The target was a putative lipoprotein from Christiangramia, annotated as type IV secretion system protein virB7.

Target sequence: MKKIFFLLISIAVLTSCSDDDDSITDDGTKIIGKWFLIDIRIAGSQNNLSECNQNSYIQFNADNTSKSEFYDDSEGESEVECKLEDSNEGEWKYLGNNRYQIYVPNFGNQTGNVNFVNDTRFIFTSSEIPGGEVVFEK

Starting nanobody: EVQLVESGGGLVQPGGSLRLSCAASGYTSGIRLMGWYRQAPGKGREFVAAIKRNGEQIYADSVKGRFTISRDNSKNTVYLQMNSLRAEDTAVYYCAAFVAFFFFFAYWGQGTQVTVSS

Structure prediction before any mutation:
């Protein structure tokens, strides 16, 4: 009366013969890095960003933490200045199928789709923001 | 957290006017864009108009020339002036606010009914 543990030994050999297919594990790590804001679109209309706004970024770390900074034009003593308006630390989680959850204290959770256009650009969309697209670049 | 309260909906005849208001409270300094969406029965929620903090306005093609969005910065309030109303404008109108993280986060009001009928 032995259990079926002896049948497990032969399976490991069959899974090691992956050929030239770059079967990158779908672990969501393509998002890791520092991504700068380059465009915001609503209903096909571009939301023109200032040069200052494009200093804004979100950084996704390998330990599932995130950091973001938002820069905006503000009036100084004699002219408009580019200032850091918001800085947040948060968390991210990969949900599979190019879906990510982003958590930031005081703002809560947001889930959406991240479409990697190429290695240096992605577009974020969410069903909670119909017709909205946010474009980031490395 | 942001809370949004809409007002100004109602029943009007075709060709009439309504003015919607949306007052924001809570963490309002993080709001970058405020605007309006609408949802007719059996349809998806569609964009109507938005206004940036700097006053720049964005309109859906279906409302250009008839609707005007405006903002009172001192009251954290946006307005939607709806003129030349048509039956097709009948919907629940939702206020939206898009906050920090470059529009990753949106807050929604409870909605206000606009009905255009004879």
């Amino acid at each position: 009366m032995k259990k079926i543990f002896f049948l497990l030994i032969s399976i490991a050999v069959l899974t090691s013969c992956s050929d030239d297919d770059d079967s990158i594990t779908d672990d969501g790590t393509k998002i890791i890095g520092k991504w700068f804001l380059i465009d915001i679109r609503i209903a096909g209309s571009q939301n023109n960003l200032s040069e200052c706004n494009q200093n804004s970024y979100i950084q996704f770390n390998a330990d599932n933490t995130s950091k973001s900074e938002f820069y905006d034009d503000s009036e100084g003593e004699s002219e408009v200045e580019c200032k850091l308006e918001d800085s947040n630390e948060g968390e991210w989680k990969y949900l599979g199928n190019n879906r990510y959850q982003i958590y930031v204290p005081n703002f809560g959770n947001q889930t959406g789709n991240v479409n990697f256009v190429n290695d240096t650009r992605f577009i974020f969309t969410s069903s909670e923001i119909p017709g909205g697209e946010v474009v980031f670049e490395k | 957290e942001v809370q949004l309260v809409e007002s100004g909906g109602g029943l009007v005849q075709p060709g009439g006017s309504l003015r919607l208001s949306c007052a924001a409270s809570g963490y309002t300094s993080g709001i970058r864009l405020m605007g309006w969406y609408r949802q007719a029965p059996g349809k998806g929620r569609e964009f109507v108009a938005a206004i940036k903090r700097n006053g720049e306005q964005i309109y859906a093609d279906s409302v250009k020339g008839r609707f005007t969005i405006s903002r009172d910065n001192s009251k954290n309030t946006v307005y939607l002036q709806m003129n030349s109303l048509r039956a097709e404008d009948t919907a629940v109108y939702y206020c939206a606010a898009f906050v920090a993280f470059f529009f990753f986060f949106a807050y929604w009001g409870q909605g206000t009914q606009v009905t255009v009928s004879s």

The site combined hydrophobic strand residues of the target, including I40, V104, F107, F124 and F136, with loops around N48 and I129. The nanobody met it mainly through CDR3, which carried five consecutive phenylalanines, F101 to F105. Numbering is sequential along each chain rather than by an antibody scheme. All structures and binding outcomes here came from computation, not measurement.

## Mutant 1

The prediction was that R32Y+F101G+Y107M strengthened binding. In CDR1, Y32 kept arginine's contact with target F70, added I40 and L49, and hydrogen-bonded to the N48 backbone. G101 exchanged ring packing for a backbone hydrogen bond to target S68, while binder F102 took over target I58 and V104. M107 lost a hydrogen bond to target F107. Glycine may have relieved a crowded loop, although no swap was isolated. This mutant became the parent sequence.

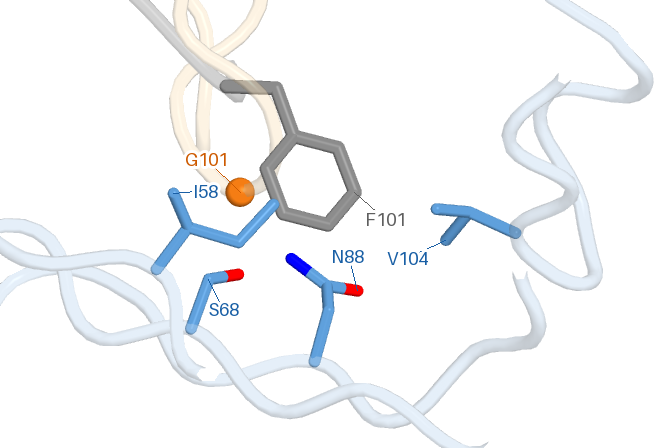
F101G is shown with the old side chain in gray, the new residue in orange and target I58, S68, N88 and V104 in blue. Only one of the repeated predictions is pictured each time, with dashes for its possible hydrogen bonds; the text follows the consensus of the predictions, so the two can differ.

## Mutant 2

The binder next received S29A+F103Y, with no appreciable change in predicted binding. Y103 retained target L37 and F136, traded Y57 for F70 and hydrogen-bonded to the E69 backbone. Binder position 29 remained peripheral. The parent sequence was kept.

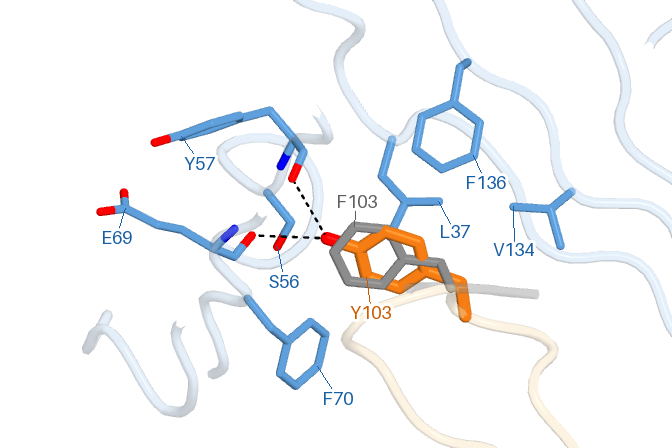
F103Y is shown with target L37, E69, F70 and F136.

## Mutant 3

With Y27V+F103S, the modelled association seemed to hold. V27 exchanged target D86 and F107 for N106, and S103 left target L37, Y57 and F136 for V134. Neither ring appeared essential, but the swaps were not retained.

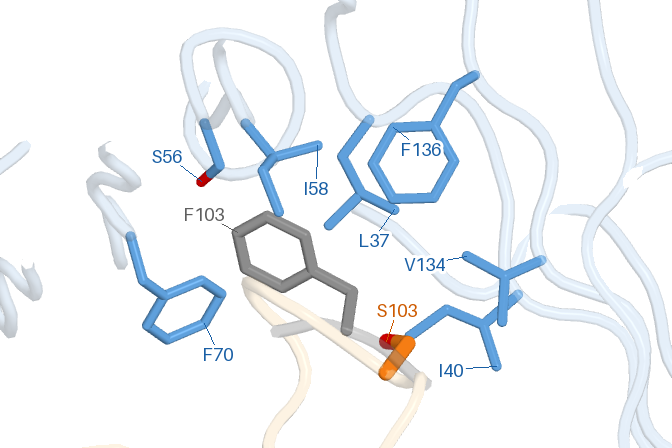
F103S is shown with target L37, V134 and F136.

## Mutant 4

Introduced into the parent sequence, K52T+F102L was neutral for predicted binding and was set aside. In CDR2, T52 lost lysine's hydrogen bond to the target N48 backbone. L102 kept target V104 and traded I58 and I102 for F107, suggesting that an aliphatic side chain could serve here.

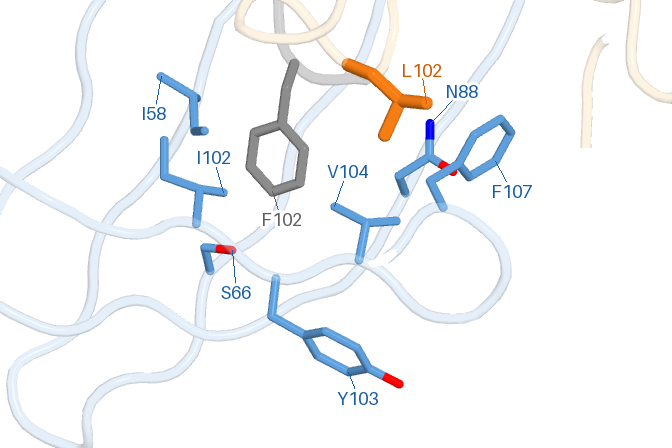
F102L is shown with target I58, I102, V104 and F107.

## Mutant 5

Y27F+R53H+F102V was predicted to leave binding essentially unchanged. Lacking the hydroxyl that had bonded to target D86, F27 made no lasting contact. H53 replaced salt bridges to target D72 and E85 with a hydrogen bond to D72, while V102 still reached target V104. The parent sequence stood.

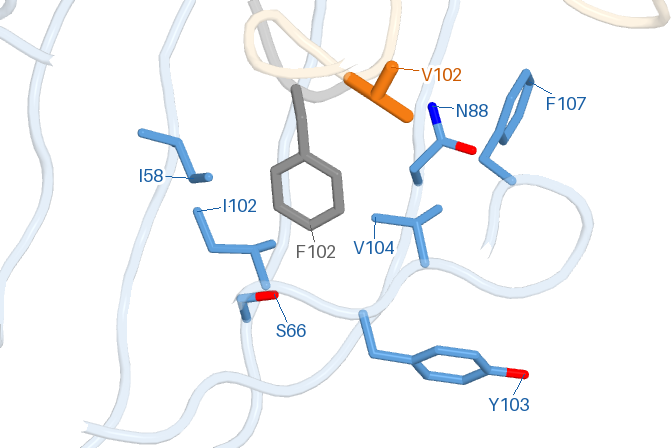
F102V is shown with target N88, V104 and F107.

## Mutant 6

The next change was Y27R+S29L+F103L, and computed binding stayed about level. R27 formed a salt bridge with target D86 in place of a hydrogen bond, and L29 rested against target E85. Of phenylalanine's target partners, L103 kept only F136. The mutant was not adopted.

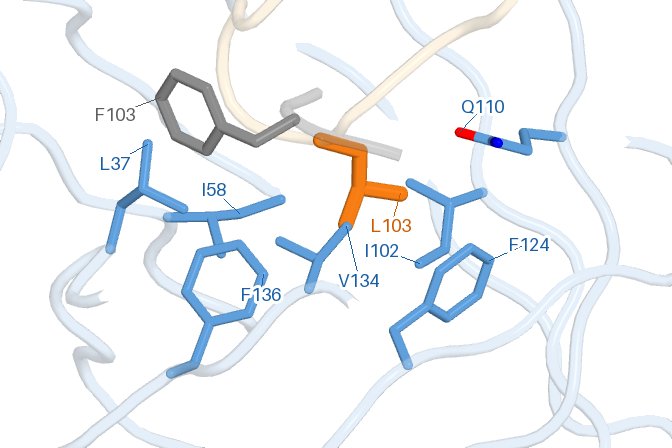
F103L is shown with target L37, F124 and F136.

## Mutant 7

With F102I+F103L+F104L, the modelled association seemed to improve. L103 now lay among target I58, F60, I102, F122, F124 and F136, a broad hydrophobic cluster. Binder I102 contacted target N88, V104 and F107, while L104 lost target F124 but kept I129, V134 and its backbone bond to Q110. Because F103L had brought no gain in mutant 6, its smaller neighbours may have let it settle deeper. This became the parent sequence.

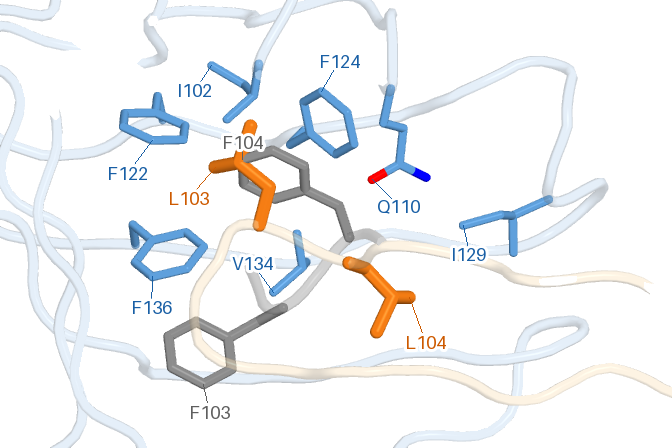
F103L+F104L is shown with target F122, F124, I129, V134 and F136.

## Mutant 8

G30S+Q57A+F105L was a setback for predicted binding and was dropped. F105 had spanned target I102, V104 and F107 through Q110, with a backbone bond to Q110; leucine kept only the packing against F107 and Q110. Binder positions 30 and 57 had little or no contact, so losing the broad ring was the likeliest cause.

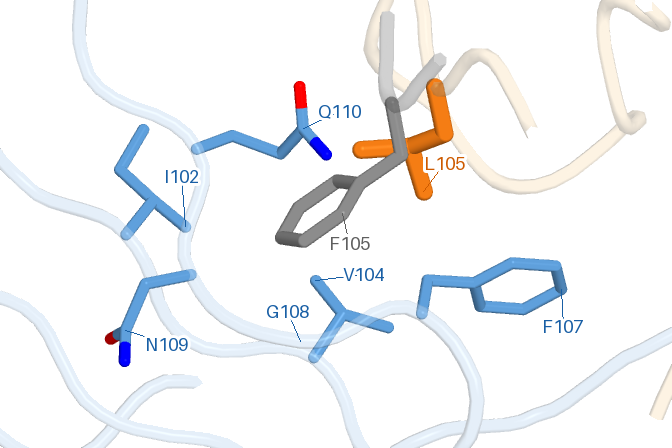
F105L is shown with target I102, V104, F107 and Q110.

## Mutant 9

The prediction was that K52Q+Q57T weakened binding. K52 had lain against target N47, whereas glutamine only grazed that loop, and binder L103 lost target F60 and F122. Position 57 made no persistent contact, although an indirect role could not be excluded. Since K52T had been tolerated, the contacts gave no simple explanation. The parent sequence remained.

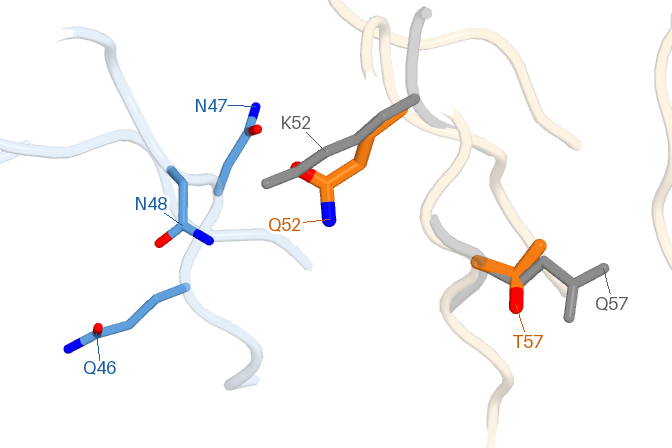
K52Q+Q57T is shown near target Q46, N47 and N48, with the old binder laid onto the new pose.

## Mutant 10

The binder was given F98Y+G101V, and predicted binding declined. Y98 preserved the contact with target I129. V101 reached target N88, but binder I102 lost N88 and V104, and binder L103 lost target I58. A branched residue in place of glycine probably displaced its neighbours. Neither swap was kept.

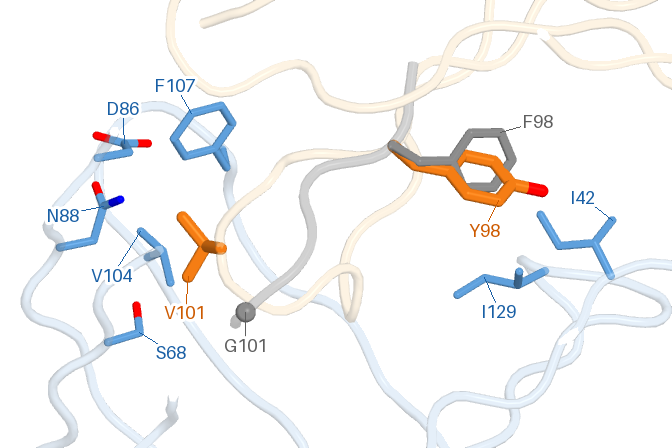
F98Y+G101V is shown with target N88, V104 and I129.

## Mutant 11

With S29I+R53N, the computed association appeared to hold, and the parent sequence stayed. I29 leaned on target D86, while N53 gave up the salt bridges to target D72 and E85. As in mutant 5, those bridges seemed dispensable, perhaps because water competes well for charged groups.

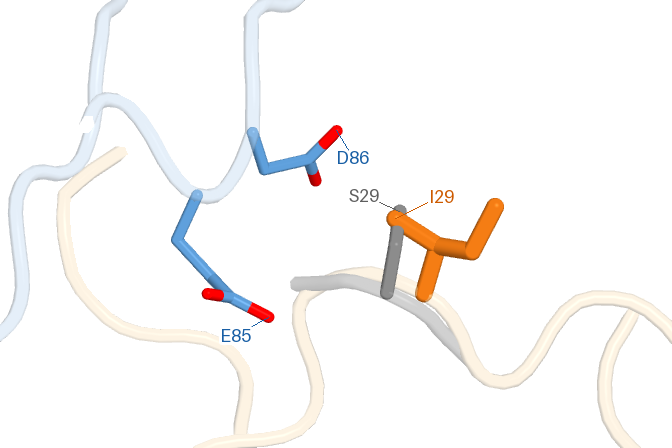
S29I is shown with target E85 and D86.

## Mutant 12

Introduced together, I58K+L103V+F105Y set predicted binding back and was discarded. The shorter V103 retained only target I102 and F124 from leucine's cluster. Y105 made hydrogen bonds to the target backbone at I102, V104 and G108, and K58 moved from target N47 to S45 and Q46. The new polar contacts apparently did not repay the lost hydrophobic packing.

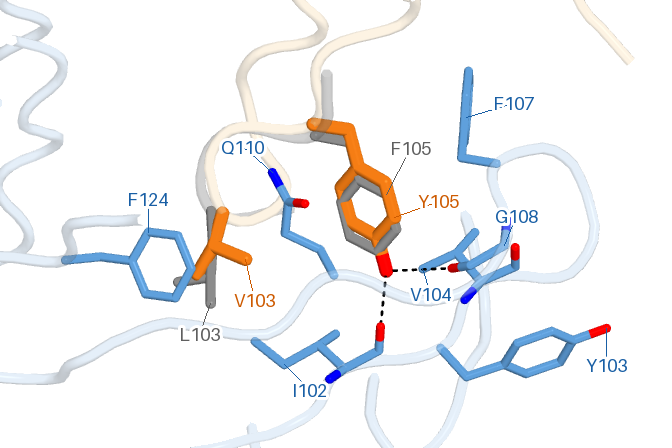
L103V+F105Y is shown with target I102, V104, G108 and F124.

## Mutant 13

Y32L+L104I was expected to weaken binding. Tyrosine had covered target I40, L49 and F70, but L32 merely brushed the first two. I104 traded target I129 for I40, and the pose shifted, detaching binder Y27. Either the missing ring or the altered branching could have been responsible. The parent sequence was retained.

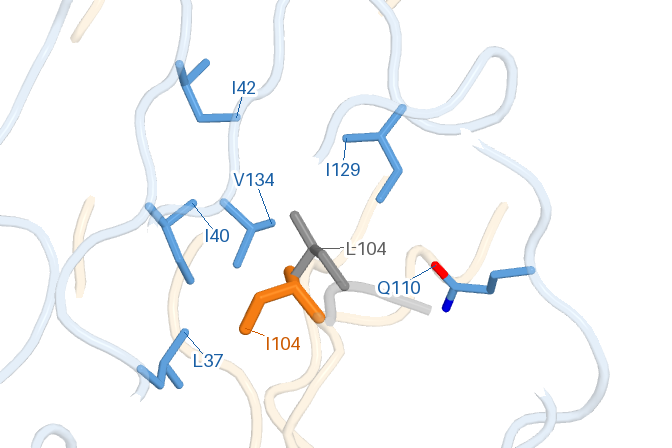
L104I is shown with target I40, Q110, I129 and V134.

## Mutant 14

The change L33A+A100L was made, and the predicted outcome was an improvement. L100 added target I40 to alanine's contact with F70, while A33 largely withdrew from target I42. The pose shifted: binder I58 met target I42 and S45, K52 hydrogen-bonded to target N48, and binder Y27 disengaged. Moving bulk from CDR1 to CDR3 may have fitted this nonpolar surface better. This became the parent sequence.

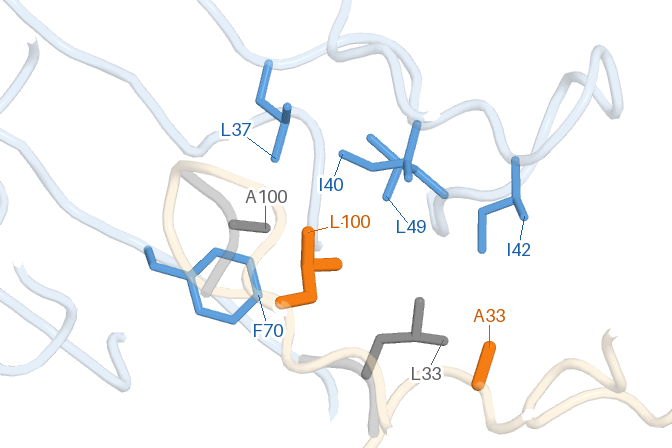
L33A+A100L is shown with target I40, I42 and F70.

## Mutant 15

With L100Y+G101L, the modelled association deteriorated sharply. Y100 left target I40 and F70 for S68, N88, V104 and F107, and L101 took over F70. Binder I102 lost target S56 and V104. As in mutant 10, filling the glycine position plausibly disturbed the loop, though the tyrosine may have contributed. Both swaps were dropped.

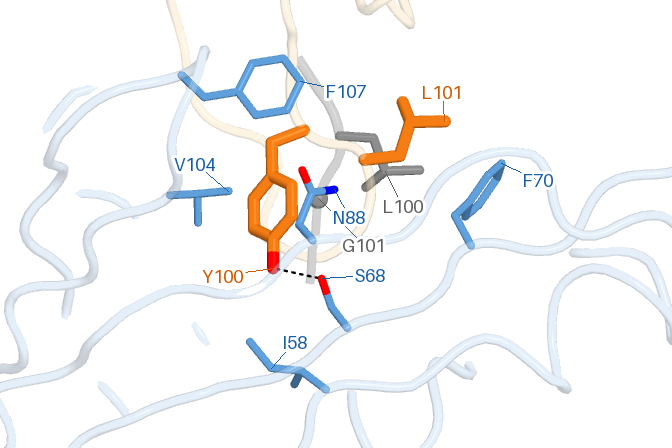
L100Y+G101L is shown near target S68, F70, V104 and F107, with the old binder laid onto the new pose.

## Mutant 16

K52R+I102V+F105P was a large setback for predicted binding and was not kept. P105 lost target V104 and F107 and scarcely reached Q110; proline also restricts the backbone. V102 gave up target S56, Y57, I58, S68 and F136, while R52 still hydrogen-bonded to the target's S45 loop. Valine at 102 had been tolerated in an earlier parent sequence, making proline the stronger suspect.

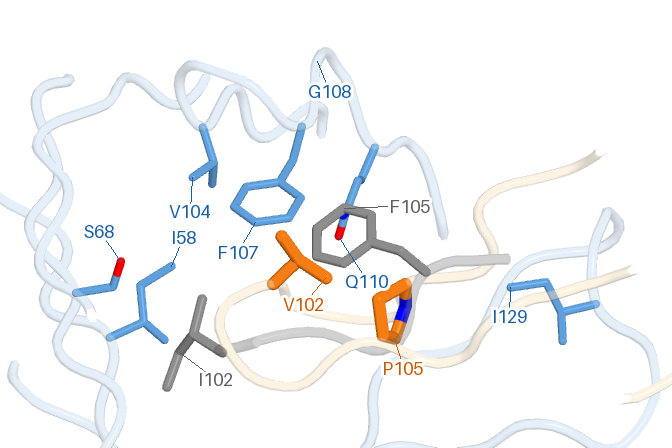
I102V+F105P is shown with target I58, V104, F107 and Q110.

## Mutant 17

The prediction was that N54D+M107Y strengthened binding. Position 54 stayed clear of the target, and the restored Y107 only grazed target F107. Elsewhere, binder Y32 gained a hydrogen bond to target N48, and L104 gained target I42 but lost its backbone bond to Q110. These mixed changes did not explain the gain. Both swaps were carried forward.

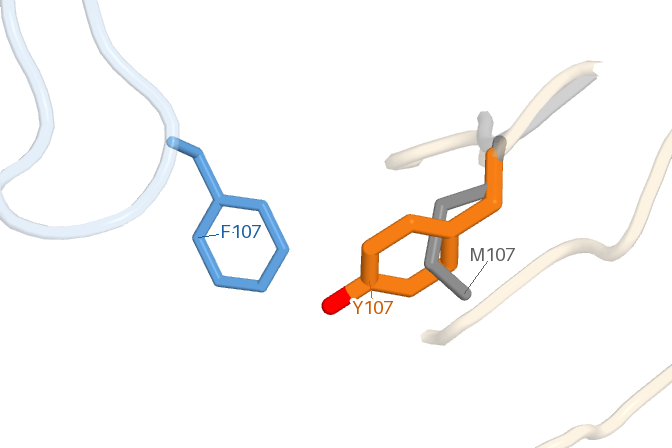
M107Y is shown with target F107.

## The design and its site

Mutant 17 was the best overall, with predicted binding far better than at the start. It carried R32Y+L33A+N54D+A100L+F101G+F102I+F103L+F104L.

Final sequence: EVQLVESGGGLVQPGGSLRLSCAASGYTSGIYAMGWYRQAPGKGREFVAAIKRDGEQIYADSVKGRFTISRDNSKNTVYLQMNSLRAEDTAVYYCAAFVLGILLFAYWGQGTQVTVSS

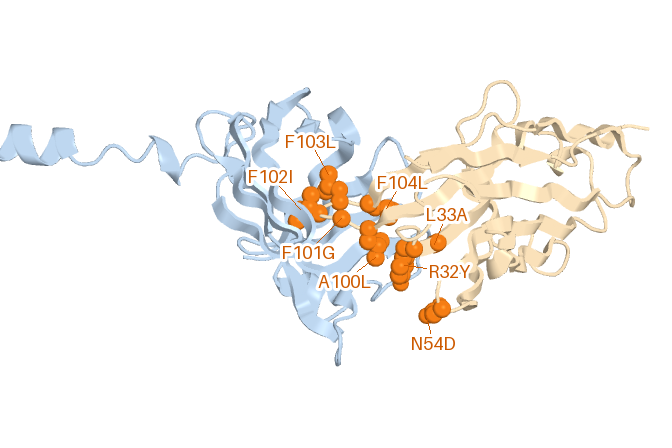
The final complex is shown with the target pale blue, the binder pale orange and side chains differing from the start as orange spheres.

The predictions favored a hydrophobic, largely aliphatic CDR3, although swaps were always tested in combination. Binder L100 and L104 covered target I40, binder I102 lay against target S56 to I58, and binder L103 reached target F124, V134 and F136. Glycine was favored at 101, phenylalanine at 105 against target V104, F107 and Q110, and tyrosine at 32 beside target I42 and N48. Around this core, binder K52 bonded to target S45 and N48, and framework Y37 held target P130.

Salt bridges to the target's acidic residues appeared optional. The changes to avoid, judging from the mutants with weaker predicted binding, were adding bulk at binder position 101, shortening L103 once it was seated in its cluster, and removing the aromatic ring at 32 or 105.